Fitting a nanobody to a thioredoxin-like fold

The site on this target, a thioredoxin-like fold domain-containing protein from Methanosarcinales, poses a mixed chemical problem. A largely hydrophobic strand lies beside a helix, with acidic residues and lysines around them. A binder has to cover the nonpolar surface while compensating any polar group that it takes away from water.

Target sequence: MDVIVKVFGSDPPCAKCKVAHDIAKKVSERIGEGVVVEKHGALSEEGDKYGIMMTPTVVVNDEIVVVGKAPSEKKLEELIRSKM

Starting nanobody (VHH) sequence: QVQLQESGGGLVQPGGSLRLSCAASGFTLEFYSLYWVRQAPEKGLEWVSTILSIDDSTYYKDSVKGRFTVSRDNAKNTLYLQMNSLKPEDAAQYYCARGYGGFYRNLEFDYRGQGTQVTVSS

Computed backbone of the complex, before any changes:
Amino acid sequence: MDVIVKVFGSDPPCAKCKVAHDIAKKVSERIGEGVVVEKHGALSEEGDKYGIMMTPTVVVNDEIVVVGKAPSEKKLEELIRSKM
Amino acid sequence: QVQLQESGGGLVQPGGSLRLSCAASGFTLEFYSLYWVRQAPEKGLEWVSTILSIDDSTYYKDSVKGRFTVSRDNAKNTLYLQMNSLKPEDAAQYYCARGYGGFYRNLEFDYRGQGTQVTVSS
């Protein structure tokens, strides 16, 4: 089963939002198969599902894991691998 | 098998303190965002506190800020809620939870324990 990483950002994207998305993509590329990165607007229907309060917000397999900042690259990779 | 088991509830005087514990089994607590929620009689579930998985950032319902502290001990696979300056309004069944979705507005959980009762005396 794929680990789904959703990155919620403002529209247009804030600086931290771009960093968060870039980190998620970098981690996904390093892991390879089994990880999907999705980019979403905080005010989208998907964002409403999670009650997004701040951007960026990162969600992994429907769990909010970071709010209001970009994730640590190392910690995000660790977290994703723990769910594979 | 994923299980959460709360303990540490009891009867306390107004202004008193309690520490709730939530022992996790069947999963590594460190890799999940965790929640404390509570339910008073004839009321819905109320979000109390959250601790996020990646950086252990903590969040609290406004009415408990400064009085309650959520923490975890990953070596013991256990979540805690330190409750100080307890008020009659805090009396409820307290649950720890692992789940999905947002906090305080969209409370959706895949697992929660049986709960532990907190009673604030008169």
């Amino acid at each position: 089963m794929d680990v789904i990483v959703k990155v919620f950002g403002s529209d247009p994207p804030c600086a931290k939002c771009k960093v968060a998305h870039d980190i998620a993509k970098k981690v996904s590329e390093r892991i390879g198969e089994g990880v999907v990165v999705e980019k979403h607007g905080a005010l989208s229907e998907e964002g409403d599902k999670y009650g997004i309060m701040m951007t960026p917000t990162v969600v992994v397999n429907d769990e909010i894991v970071v709010v209001g900042k970009a994730p640590s690259e190392k910690k995000l990779e660790e977290l994703i691998r723990s769910k594979m | 098998q994923v299980q959460l088991q709360e303990s540490g509830g009891g009867l306390v005087q107004p202004g008193g303190s309690l520490r709730l514990s939530c022992a996790a089994s069947g999963f590594t607590l460190e890799f999940y965002s965790l929640y404390w929620v509570r339910q008073a009689p004839e009321k819905g579930l109320e979000w109390v506190s959250t601790i996020l998985s990646i950086d252990d950032s903590t969040y609290y319902k406004d009415s408990v800020k400064g009085r309650f502290t959520v923490s975890r001990d990953n070596a013991k696979n256990t979540l805690y809620l330190q409750m100080n300056s307890l008020k009659p309004e805090d009396a409820a069944q307290y649950y720890c939870a692992r789940g999905y979705g947002g906090f305080y507005r969209n409370l959706e959980f895949d697992y929660r324990g049986q709960g532990t009762q907190v009673t604030v005396s008169s």

All structures and binding effects here are computed, with a model scoring each interface, and none is measured. Numbering is sequential along each chain and follows no antibody scheme. Each mutant is compared with its parent, the best design so far. Mutations are always in the nanobody, and target residues are labelled as such.

The first mutant combines R98->K and Y100->W in CDR3 and is less likely to bind, by the model. In the parent, R98 grazes target E63 and Y100 rests against target D62. The mutant cannot be placed reliably, so its contacts offer no explanation, and neither mutation can be singled out. The parent stays.

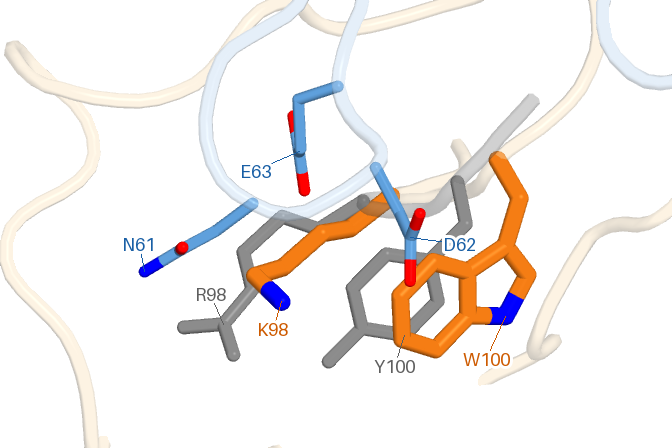
R98->K and Y100->W near target N61, D62 and E63, with old side chains gray, new ones orange and target residues blue. Only one of the repeated predictions is pictured each time, with dashes for its possible hydrogen bonds; the text goes by what most predictions agree on, which may be fewer bonds.

S57->W, in CDR2, is predicted to weaken binding. The serine only brushes K69 in a target loop, and with tryptophan the model finds no dependable binding geometry. A large indole may be hard to accommodate here, and the serine is retained.

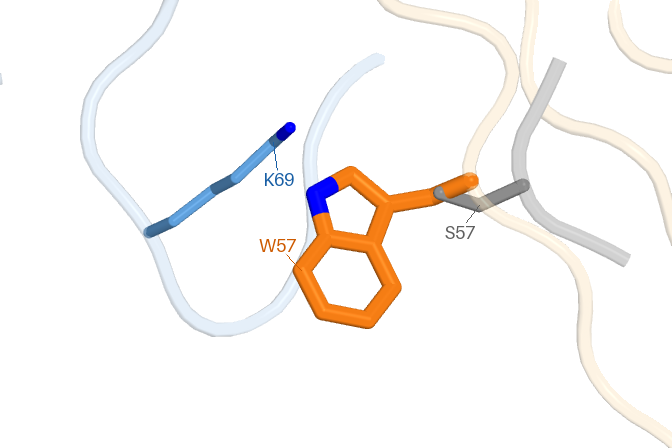
S57->W beside target K69.

Pairing S33->K in CDR1 with I54->M in CDR2 gives a mutant that is inferior by the score and is set aside. S33 hydrogen-bonds to the backbone of target I64, while I54 lies against target V65, K75 and L76, between strand and helix. The mutant's placement is uncertain. A long lysine probably cannot reproduce serine's short-range bond, and flexible methionine may fit less well, but the effects cannot be separated.

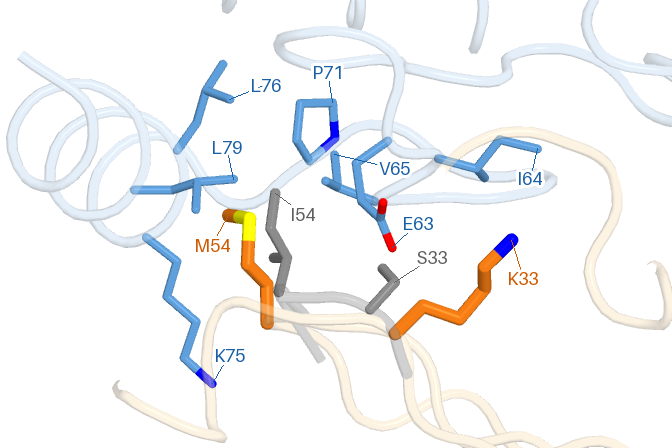
S33->K and I54->M with target I64, V65, K75 and L76.

With Y32->H in CDR1, the nanobody is more likely to bind, by the model. Tyrosine lies against E63 on the target strand, and histidine keeps that contact while adding a hydrogen bond to it. The smaller ring plausibly puts a donor where the glutamate can use it. Elsewhere, binder F31 gains contact with target E78, and binder F103 leaves target M53. This mutant becomes the parent.

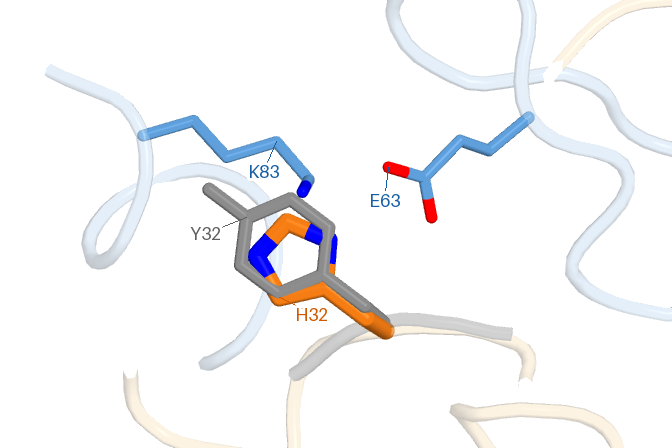
Y32->H with target E63 and K83.

S53->V in CDR2 is predicted to strengthen binding. Serine hardly reaches target V65 on the strand and L79 on the helix, whereas valine packs against both. Its two methyl groups seem to suit this nonpolar spot better than a hydroxyl, at little cost in size. Although binder F31 loses its contact with target E78, V53 is carried forward.

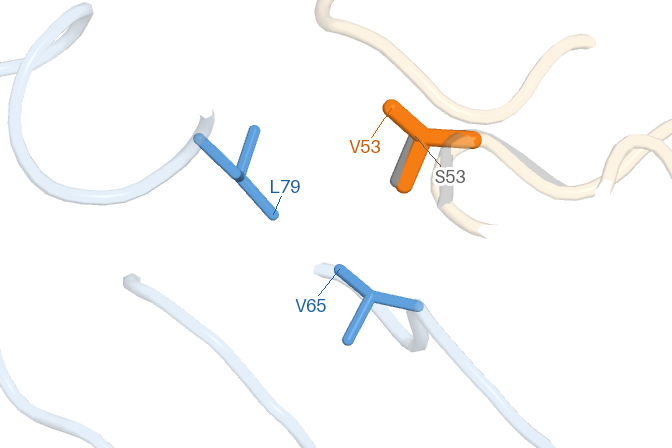
S53->V next to target V65 and L79.

The next mutant, E30->R in CDR1 plus I54->L in CDR2, is superior by the score. Neither residue at position 30 makes a lasting target contact. In this parent, I54 shares a backbone hydrogen bond with target V65 and packs against target V65, P71, K75, L76 and L79. Leucine keeps all of this, reaches target V66 and adds a hydrogen bond from its backbone to target K75. Moving the side chain's branch outward may improve the fit, though the charge reversal at 30 could also contribute. Both mutations enter the parent.

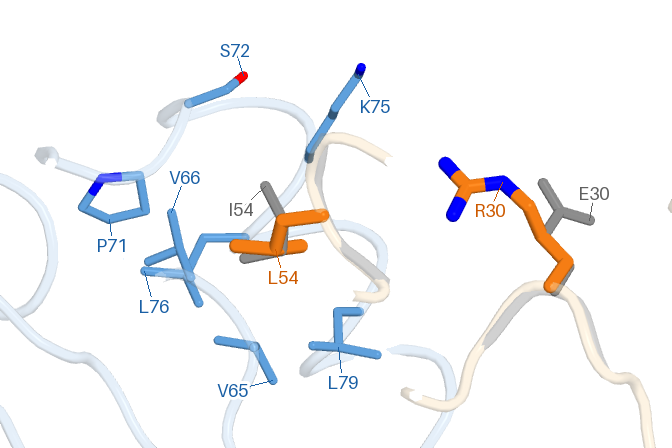
E30->R and I54->L, with target V65, V66, P71, K75, L76 and L79.

Together, S33->L in CDR1 and L52->F in CDR2 make binding far less likely, by the model. Both positions face the target strand, where S33 bonds to the backbone and L52 lies along target I64 through V67. No reliable complex emerges for the mutant. Leucine lacks the hydroxyl and phenylalanine may crowd the strand, so either could be responsible. Neither is kept.

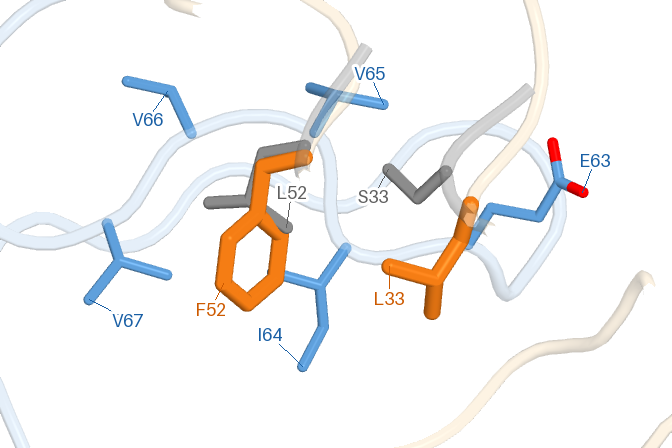
S33->L and L52->F along target E63 through V67.

Y59->I in CDR2 is inferior by the score. Tyrosine only skims target V67, while isoleucine packs against it, so the contacts do not explain the loss. A closer hydrophobic contact need not mean a better design, and Y59 stays.

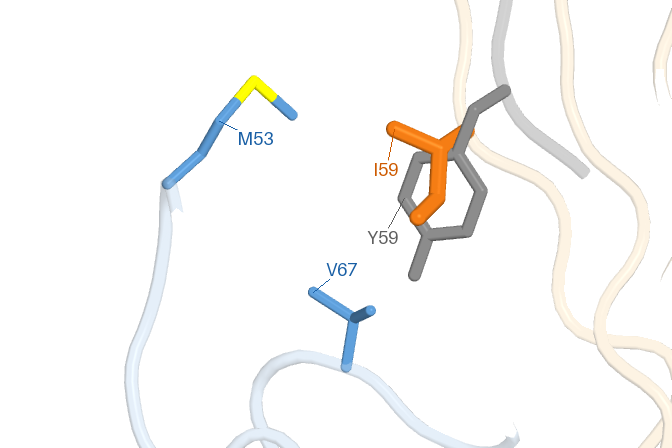
Y59->I near target M53 and V67.

S33->G in CDR1 is predicted to weaken binding greatly. The hydrogen bond to the backbone of target I64 disappears, leaving only a faint touch on target E63. The loss spreads, as binder H32, L52 and L54 give up packing with target E63, V65 and P71, respectively. This single mutation isolates the serine and suggests that its hydroxyl holds both loops in register with the strand, although glycine's flexibility may matter too. The parent keeps S33.

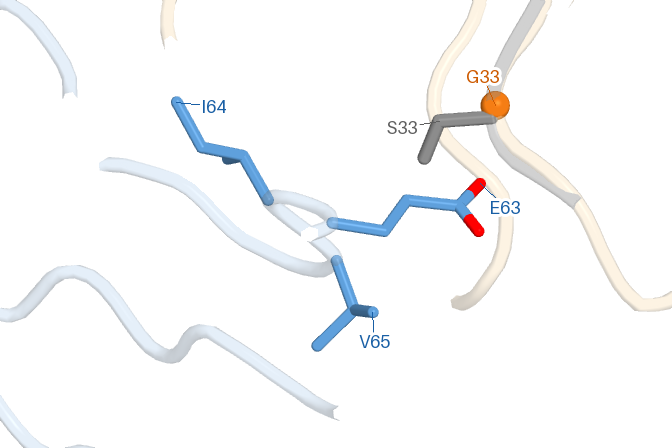
S33->G with target E63, I64 and V65.

Y104->G in CDR3 leaves predicted binding about the same. Neither residue holds a steady contact with the target, which may be why removing a whole ring is tolerated. Binder F103 gains contact with target V67, and the parent is unchanged.

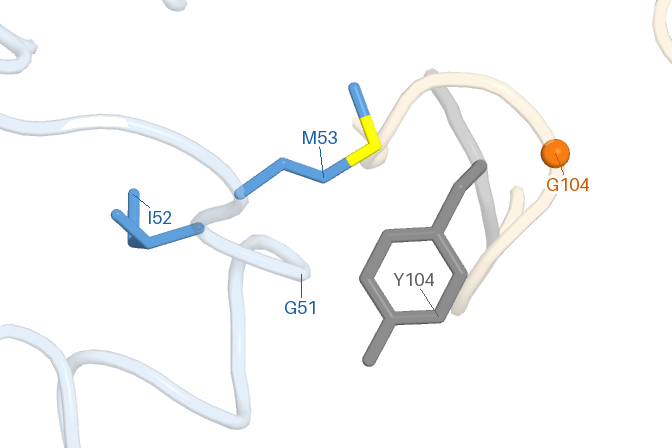
Y104->G near target G51, I52 and M53.

On its own, R98->K in CDR3 is comparable to the parent by the score and is not adopted. Lysine forms a salt bridge with target E63, which arginine only grazes. The cost of stripping water from the charges may cancel the attraction. The result points toward the tryptophan as the first mutant's problem, though the parent has since changed.

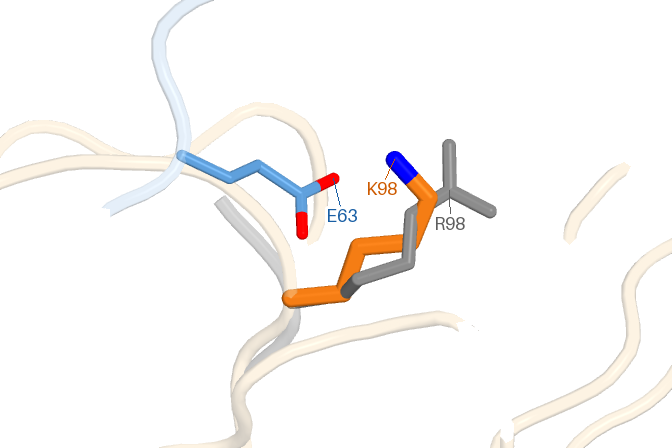
R98->K beside target E63.

V53->W in CDR2 leaves the nanobody much less likely to bind, by the model. Valine fits against target V65 and L79, but the tryptophan mutant has no trustworthy placement. Taken with serine, this suggests a confined space that rewards a small nonpolar group and cannot hold a double ring. V53 remains.

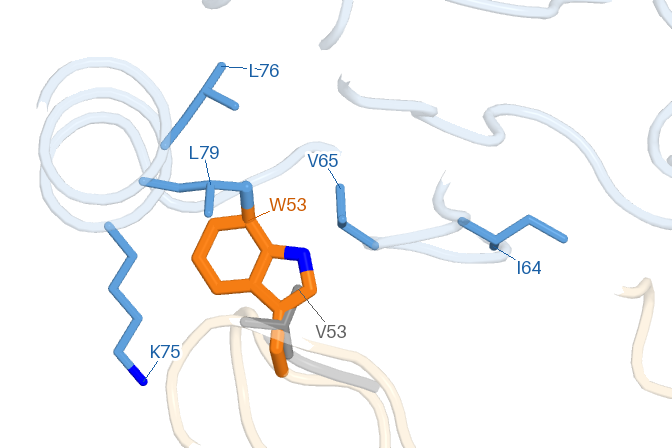
V53->W among target I64, V65, K75, L76 and L79.

Combining F31->L in CDR1 with G102->A in CDR3 has little effect on predicted binding. On the target helix, leucine keeps phenylalanine's contact with S82 but loses L79. Alanine trades glycine's backbone hydrogen bond with target Y50 for packing against target G51, while binder Y100 and F103 pick up target Y50 and V67, respectively. Gains and losses may balance, and the parent stands.

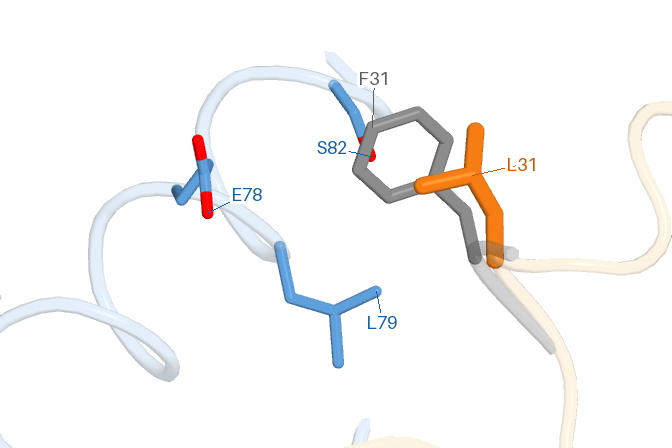
F31->L with target E78, L79 and S82.

The CDR3 mutant Y100->N is about as likely to bind as the parent, by the model. Asparagine rests against target D62 as tyrosine does, and binder F103 gains contact with target V67. An aromatic ring appears unnecessary here, but the mutation is not carried forward.

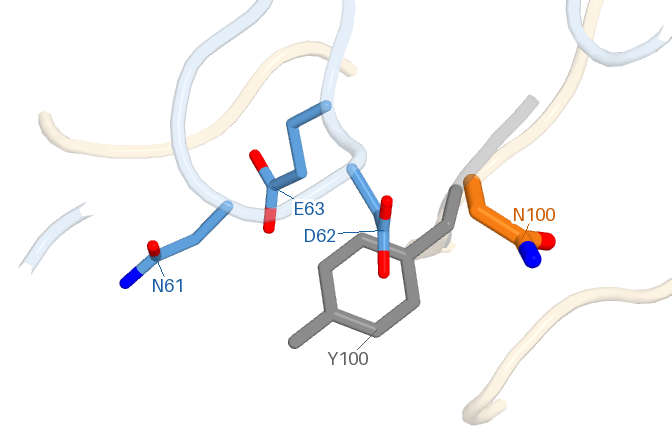
Y100->N near target N61, D62 and E63.

F31->R in CDR1 with V53->S in CDR2 is far inferior by the score. Arginine keeps contact with target S82 and makes a backbone hydrogen bond to target K83, but loses target L79. Serine scarcely reaches target V65 and L79. Binder L54 also loses its bond to target K75, while binder S57 gains one to target K69. The new polar contacts apparently cannot replace the packing around target L79. Serine has already ranked below valine at 53, but arginine's share is unknown. Both mutations are dropped.

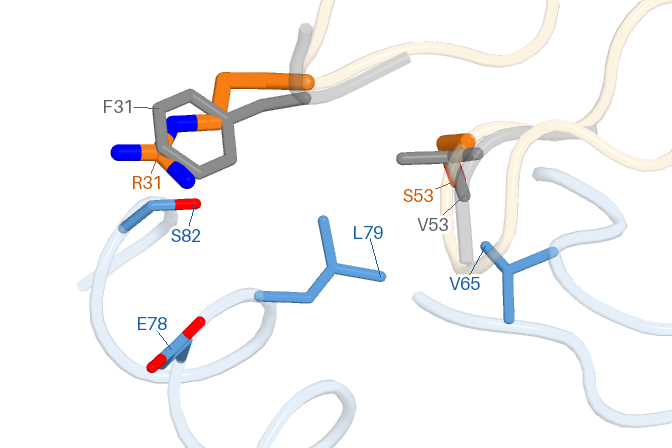
F31->R and V53->S with target V65, E78, L79 and S82.

Joining L52->D in CDR2 with Y104->W in CDR3 is predicted to weaken binding severely. In the parent, L52 covers target I64 through V67, while Y104 has no lasting target contact. The model cannot place the mutant with confidence. A charged aspartate against these nonpolar residues is the likelier cause, but tolerance of glycine at 104 does not show that tryptophan fits there. The parent keeps both original residues.

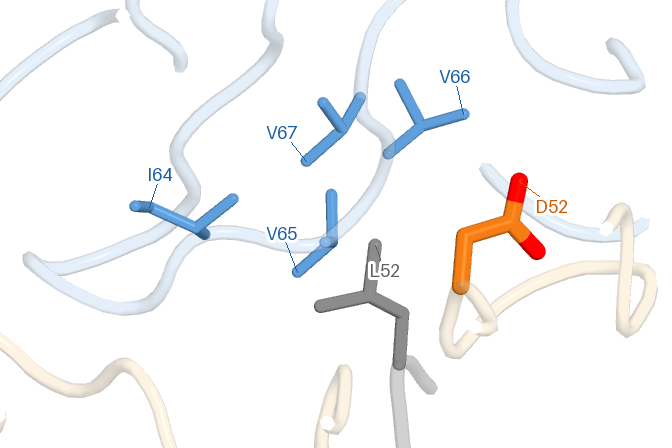
L52->D along target I64, V65, V66 and V67.

The best design carries E30->R, Y32->H, S53->V and I54->L. It is far superior to the start by the score, and its interface is modelled with confidence.

Final sequence: QVQLQESGGGLVQPGGSLRLSCAASGFTLRFHSLYWVRQAPEKGLEWVSTILVLDDSTYYKDSVKGRFTVSRDNAKNTLYLQMNSLKPEDAAQYYCARGYGGFYRNLEFDYRGQGTQVTVSS

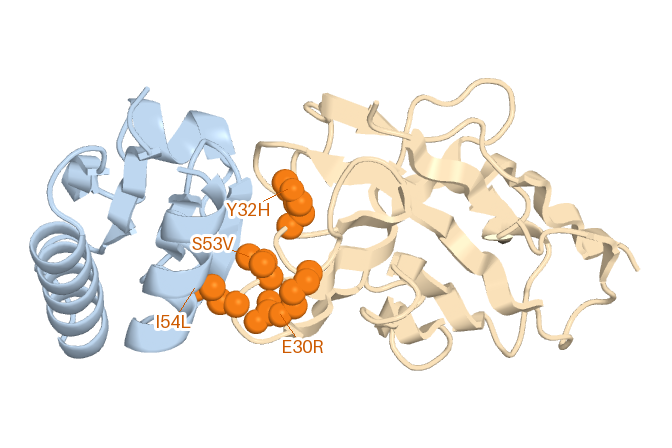
The final complex, with the target pale blue, the nanobody pale orange and the side chains that differ from the start as orange spheres.

The predictions favor a binder that covers the target's strand and neighboring helix with modestly sized aliphatic side chains from CDR2. L52 follows the strand, V53 spans target V65 and L79, and L54 sits between strand and helix while making backbone hydrogen bonds. Compact polar residues in CDR1 complete this core, with S33 bonding to the backbone of target I64 and H32 to target E63. Around it, binder F31 leans on the helix, D55 pairs with target K69, and the backbones of G101 and G102 bond to target D62 and Y50, though none of these is varied alone.

The model tolerates several CDR3 changes, including smaller residues at 100 and 104. It disfavors losing the serine at 33, placing tryptophan at 53 or 57, putting isoleucine at 59, and exchanging the core's nonpolar packing for polar groups.